User: A phenylalanine on one strand of this PsbP C-terminal domain-containing protein from bacteria lies among contacts from two loops of a nanobody.

The target is: MQKIKYILVFIFVLSLCKYSFSQKGFEFTDDSYKFKITFSEGWQKPKTEETDNKDVKSYNFSKKNDSSNTIMILAFKFQTIKKLDDFIYVLEKDASLNIPPKSGDFASMDAGNYEYKSVMYKDKNFTELIYYYVTKVEKAEENYAYMIRLISSKYNTKIENSFKDIVNSFKPQIQ

The starting nanobody is: EVQLVESGGGLVQAGGSLRLSCVASGIGASLEFMAWYRQPPGNERDWVATILLSLTSYADSVKGRFTVSRDNAKNTLYLQMNSLEPEDTATYYCWDVDNDIWGQGTLVTVSS

What surrounds that residue?

Expert: Target Phe78 belongs to a hydrophobic patch with strand residues Val56 and Phe76 and helix residues Phe87 and Val90. Polar loop residues, including Asp55, Lys82 and Asp94, border it. Numbering is sequential along each chain, without an antibody scheme. All structures and binding effects here are computed, not measured.

User: What about the binder changes Leu52→Ile and Leu53→Trp, in CDR2?

Expert: Leu52 touches target Phe76 and Phe78, while Leu53 lies against both plus Asp55, Val56 and Lys77. The variant scores far below the start, with no reliable placement on the target. Tryptophan may be too bulky, though the changes are not separated.

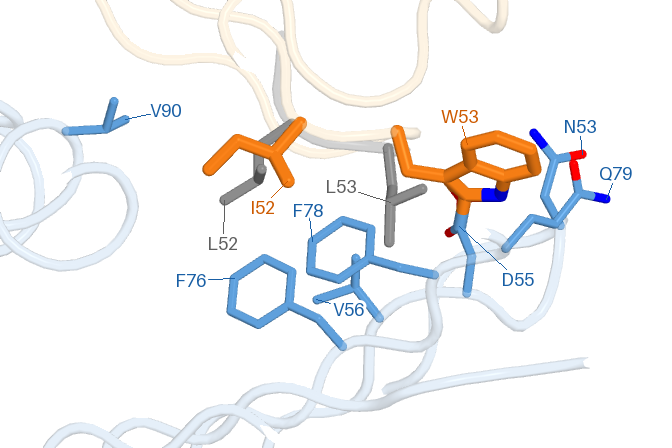
Leu52→Ile and Leu53→Trp near target Val56, Phe76 and Phe78, with old side chains gray, new ones orange and target residues blue. Each close-up shows one of several predicted models, with close polar atoms joined by dashes; the text counts only contacts that most of the models share.

User: And Glu32→Ser with Leu53→Arg?

Expert: Besides Leu53, this alters CDR1's Glu32, which touches target Phe78, hydrogen-bonds to Thr80 and the Gln79 backbone, and forms a salt bridge with Lys82. The pair is predicted to be very harmful. No convincing complex emerges, perhaps because it both removes a charge pairing and puts a charge on the hydrophobic patch.

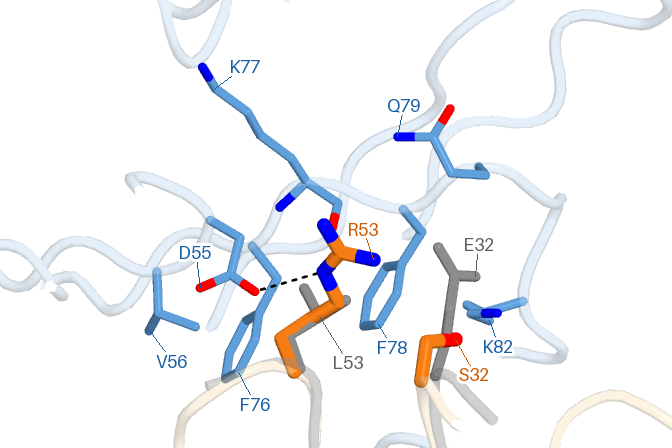
Glu32→Ser and Leu53→Arg beside target Phe76, Phe78 and Lys82.

User: How does Ser54→Phe fare?

Expert: Ser54, in CDR2, touches target Thr51 and hydrogen-bonds to Asn53 and Asp55. The variant is much less likely to bind, by the model, and its position is uncertain. A phenyl ring cannot supply the hydroxyl's bonds and probably crowds this loop.

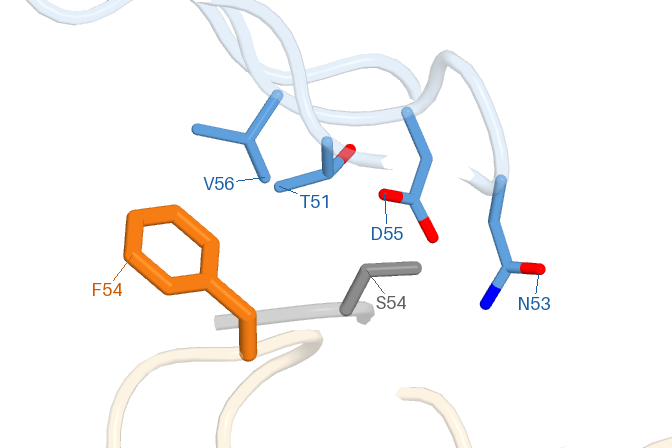
Ser54→Phe near target Thr51, Asn53 and Asp55.

User: What if the only change is Glu32→Arg?

Expert: This reverses the charge that pairs with target Lys82 beside Gln79 and Thr80. It is expected to hurt badly, and leaves no dependable pose. Arginine likely repels the lysine and cannot accept glutamate's hydrogen bonds.

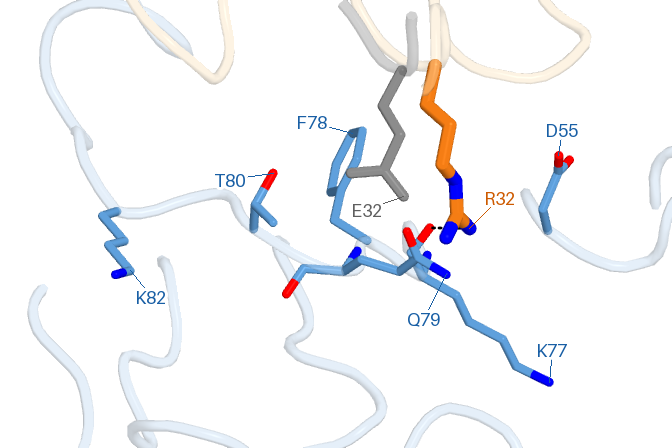
Glu32→Arg beside target Gln79, Thr80 and Lys82.

User: And Thr56→Ile?

Expert: Binder Thr56 sits in CDR2 without lasting contact with the target. The variant scores above the start and becomes the working design. Isoleucine makes no steady contact either, so the contacts do not explain the gain.

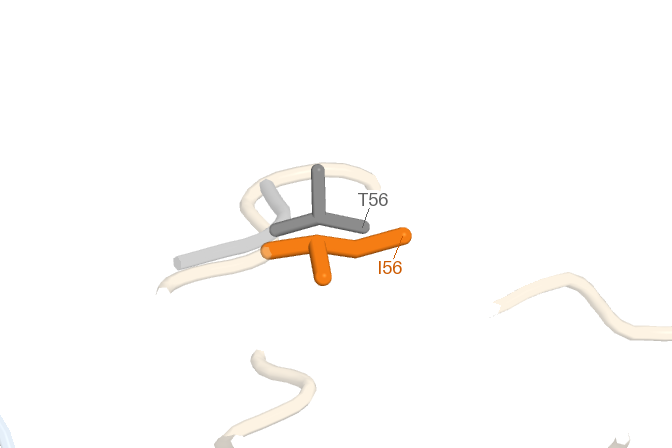
Thr56→Ile, with no target residue close enough to draw.

User: What happens with Leu53→Asp and Ser54→Tyr?

Expert: Leu53 covers the target's strands, and Ser54 bonds to its Asn53 and Asp55. This variant scores below the working design. The binder shifts: its Asp53 pairs with target Lys82, and its Tyr54 bonds to the backbone of target Asp55 and Lys77. Binder Glu32 loses target Phe78 and Gln79, and the new contacts apparently fail to compensate.

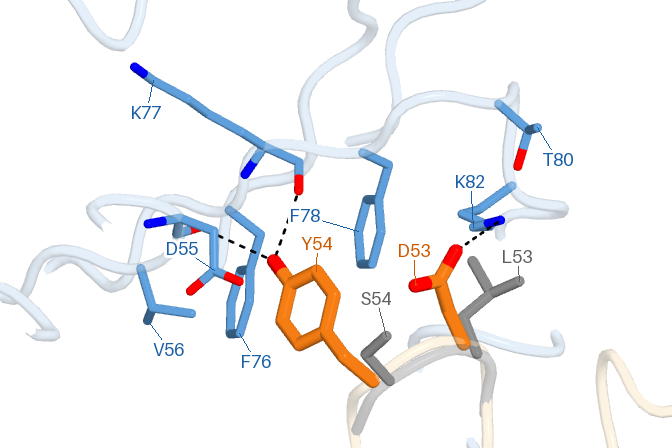
Leu53→Asp and Ser54→Tyr near target Asp55, Lys77 and Lys82, with the old binder laid onto the new pose.

User: What about Glu32→Tyr?

Expert: Glu32 meets target Phe78, Gln79, Thr80 and Lys82. By the model, the tyrosine variant is far less likely to bind. It has no trustworthy pose, suggesting that a ring and hydroxyl cannot replace the carboxylate here.

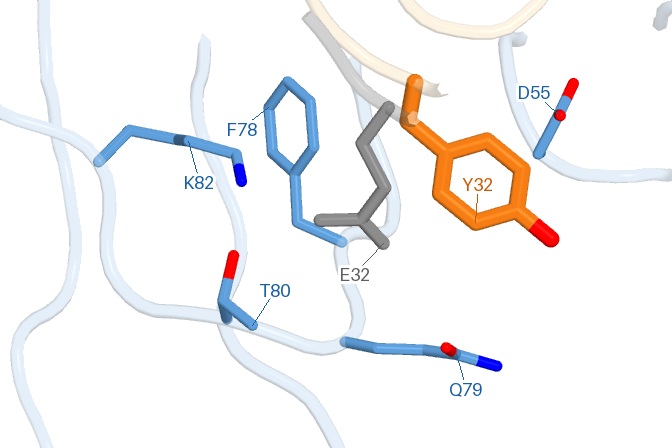
Glu32→Tyr near target Thr80 and Lys82, with the variant laid onto the earlier design's pose.

User: And Leu52→Phe?

Expert: In the working design, Leu52 rests against target Phe76, Phe78 and Phe87. The change is predicted to be harmful. The ring keeps those partners and adds Val90, but binder Phe33 loses target Phe87, and binder Val97 loses target Asp86. The extra bulk may displace its neighbors.

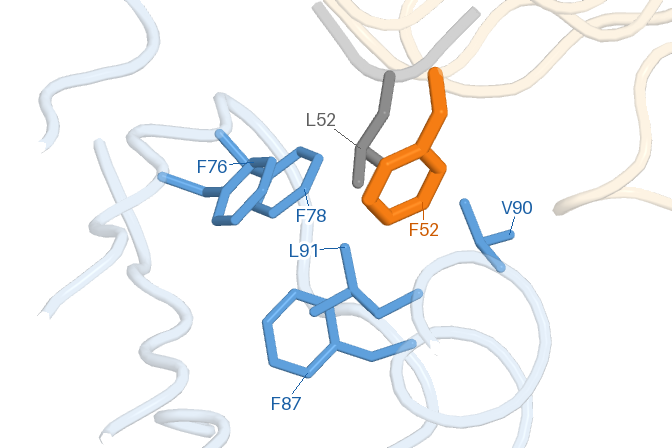
Leu52→Phe among target Phe76, Phe78, Phe87 and Val90.

User: Suppose Glu32→Ser comes with Ser54→Asp?

Expert: Glu32 bridges to target Lys82, while Ser54 bonds to target Asn53 and Asp55. Together the changes are expected to hurt greatly. Ser32 keeps only a hydrogen bond to Lys82. Binder Asp54 bonds to target Thr51 and Asn53 but sits near the like-charged Asp55. Either the lost bridge or repulsion could be responsible.

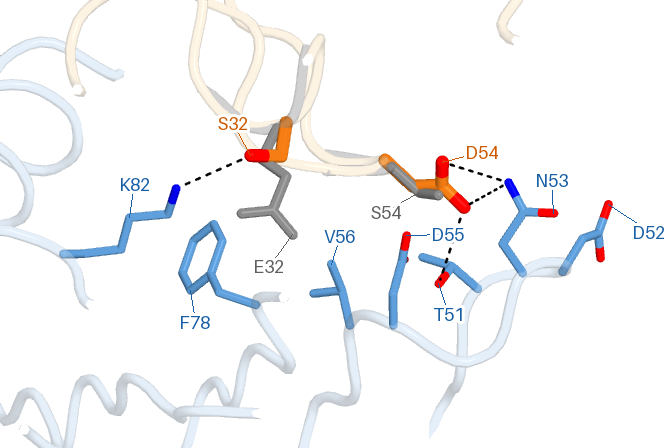
Glu32→Ser and Ser54→Asp near target Asn53, Asp55 and Lys82.

User: How about Leu53→Phe alone?

Expert: Leu53 fits against target Asp55, Val56, Phe76, Lys77 and Phe78. The variant scores far below the working design and cannot be placed with confidence. Since phenylalanine is also hydrophobic, shape probably matters here as well as chemistry.

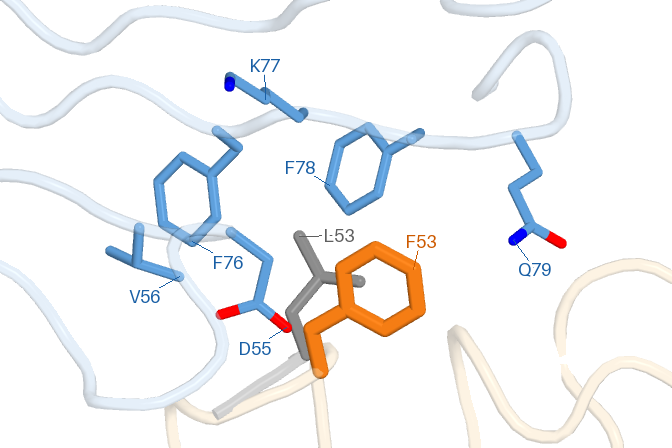
Leu53→Phe beside target Val56, Phe76 and Phe78.

User: What do Phe33→Met and Thr50→Ile do?

Expert: Phe33, in CDR1, touches target Asp86, Phe87 and Val90; Thr50, in CDR2, touches only Val90. The pair is predicted to be helpful, and both join the working design. Met33 meets target Phe78, Lys82, Asp86 and Val90, while Ile50 spans Val90, Lys93 and Asp94. Binder Leu52 also gains target Val90 and Leu91. A flexible chain and a more hydrophobic one may fit the helix better, though neither earns the credit alone.

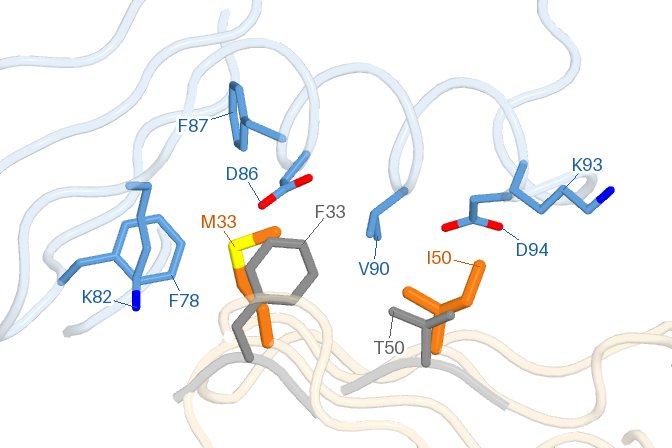
Phe33→Met and Thr50→Ile near target Phe78, Asp86, Val90 and Lys93.

User: And Leu55→Val with Ser57→Asn?

Expert: In CDR2, Leu55 touches target Val56 and Phe76, and Ser57 hydrogen-bonds to target Asp94. This variant is less likely to bind, by the model. Asn57 keeps the bond, but Val55 misses Phe76, and binder Trp47 and Ile50 lose contact with Asp94. Valine may be too short, although asparagine could contribute.

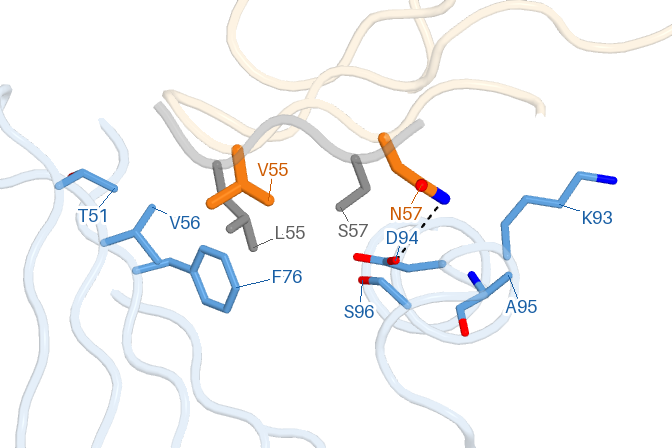
Leu55→Val and Ser57→Asn near target Val56, Phe76 and Asp94.

User: What about Glu32→Leu with Asp98→Asn?

Expert: Glu32 and CDR3's Asp98 both form salt bridges with target Lys82, though Asp98 also lies near the like-charged target Asp86. The prediction is that the pair is severely harmful. No credible pose remains, plausibly because the lysine loses both acidic partners.

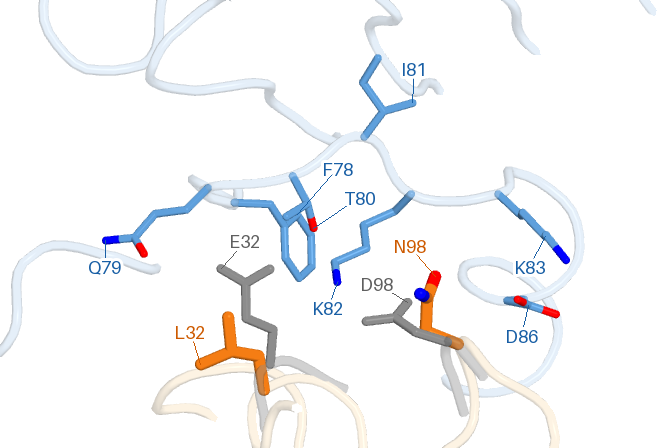
Glu32→Leu and Asp98→Asn around target Lys82 and Asp86.

User: And Leu52→Ile with Leu55→Phe?

Expert: Leu52 now touches target Phe76, Val90 and Leu91, and Leu55 touches target Val56 and Phe76. The variant scores above the working design and replaces it. Ile52 adds target Phe78, Phe55 adds target Leu74, and binder Met33 trades target Val90 for Phe87. Fuller coverage of the hydrophobic patch likely helps, with each change's share unknown. In hindsight, tryptophan looks the likelier problem in the first variant.

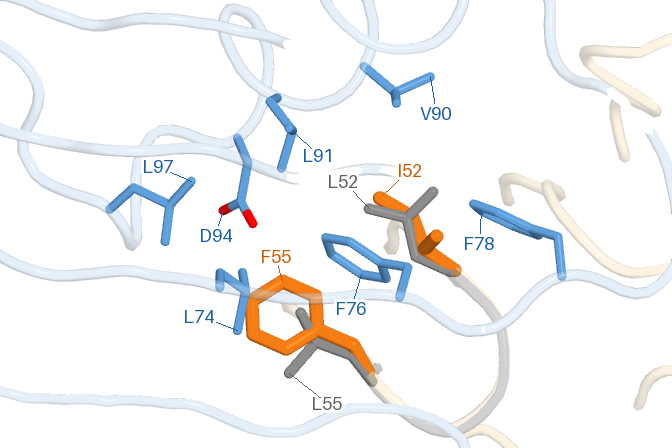
Leu52→Ile and Leu55→Phe against target Leu74, Phe76, Phe78 and Val90.

User: How do Ser54→Asn and Asp98→Pro fare?

Expert: Ser54 bonds to target Asn53 and Asp55, and Asp98 pairs with target Lys82. The combination is expected to hurt a great deal. Asn54 preserves those bonds, whereas Pro98 only grazes target Lys82, Lys83 and Asp86. The missing salt bridge or proline's rigid backbone may be the cause, but asparagine is not cleared.

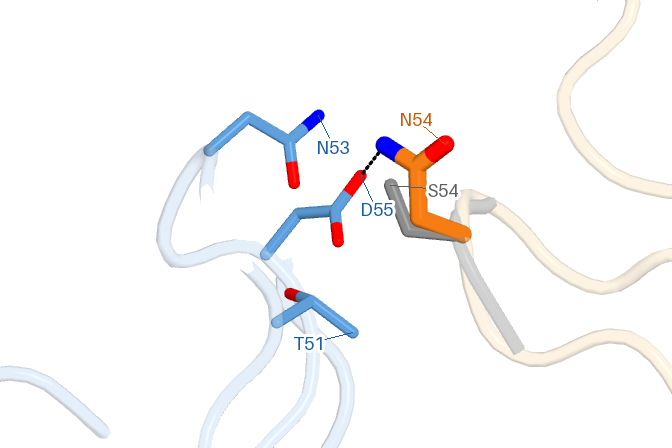
Ser54→Asn beside target Thr51, Asn53 and Asp55.

User: What about Ile50→Asp?

Expert: Ile50 lies along target Val90, Lys93 and Asp94. With aspartate, the binder is far less likely to bind, by the model. Asp50 still touches Val90 but brings negative charge close to Asp94. Repulsion and reduced hydrophobic packing probably both count.

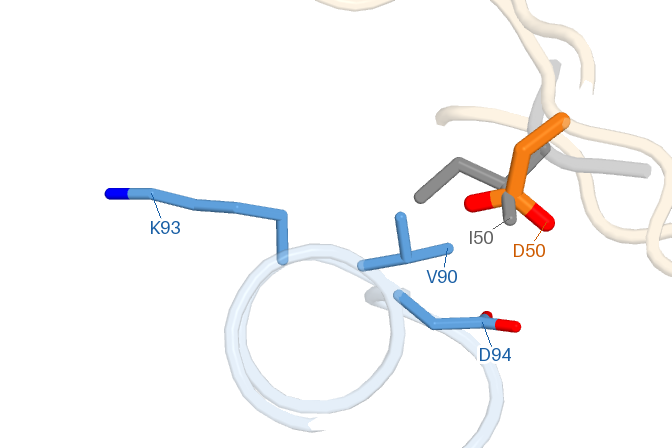
Ile50→Asp near target Val90, Lys93 and Asp94.

User: And Ser30→Asn with Met33→Leu?

Expert: Ser30, in CDR1, only brushes target Lys82, while Met33 contacts target Phe78, Asp86 and Phe87. The variant scores below the working design. Asn30 stays peripheral, and Leu33 touches Asp86 and Val90 but neither aromatic ring. Branched leucine may lack methionine's reach, though it is not tested alone.

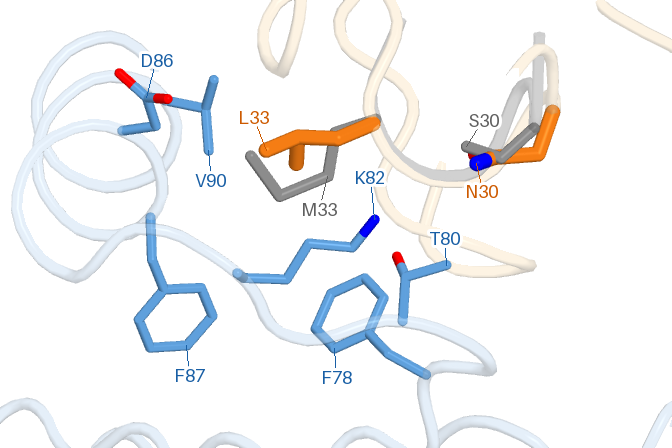
Ser30→Asn and Met33→Leu near target Phe78, Lys82, Phe87 and Val90.

User: What about Ser54→Thr with Trp95→Arg?

Expert: Ser54 bonds to target Asn53 and Asp55, and CDR3's Trp95 rests on target Tyr89. These changes are predicted to be strongly harmful. Thr54 bonds to target Thr51 and Asp55 but no longer to Asn53, and Arg95 swaps ring packing for a hydrogen bond to Tyr89. Either loss could matter.

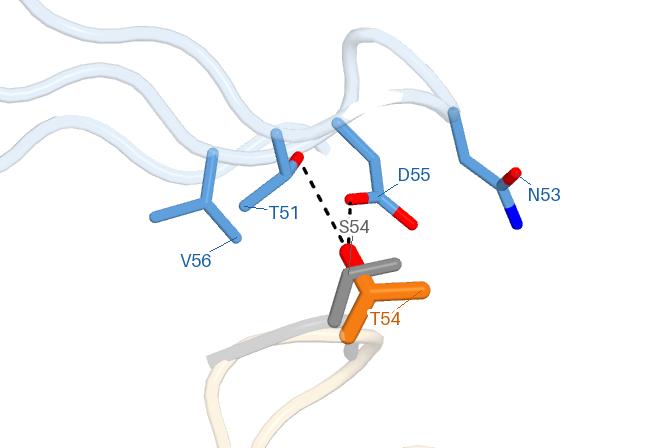
Ser54→Thr beside target Thr51, Asn53 and Asp55.

User: Which design comes out best overall?

Expert: The one carrying Phe33→Met, Thr50→Ile, Leu52→Ile, Leu55→Phe and Thr56→Ile. It scores far above the start and has a confidently predicted interface.

Its sequence is: EVQLVESGGGLVQAGGSLRLSCVASGIGASLEMMAWYRQPPGNERDWVAIIILSFISYADSVKGRFTVSRDNAKNTLYLQMNSLEPEDTATYYCWDVDNDIWGQGTLVTVSS

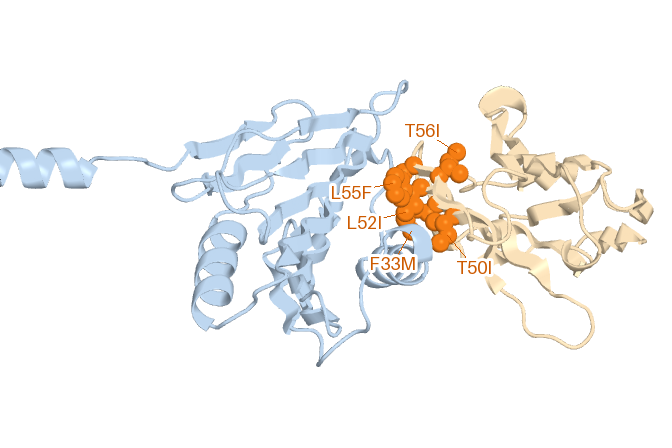
The whole complex, with the target pale blue, the binder pale orange and side chains that differ from the start as orange spheres.

User: So what does this target want from a binder?

Expert: The predictions favor closely fitted hydrophobic side chains over the target's Phe76, Phe78 and Val90 patch. On the binder, that means Leu53, the Met33 and Ile50 pair, and the Ile52 and Phe55 pair. Ile56 is favored too, for no evident reason.

Around the rim, they favor acidic Glu32 facing target Lys82 and small, polar Ser54 at target Asn53 and Asp55. Binder Asp98 at Lys82, Trp95 on Tyr89 and Ser57 at Asp94 seem worth keeping, although each is changed only in combination.

They argue against aromatic rings at binder positions 52 to 54, removing or reversing the charge at 32, and placing an acid at 50 beside target Asp94.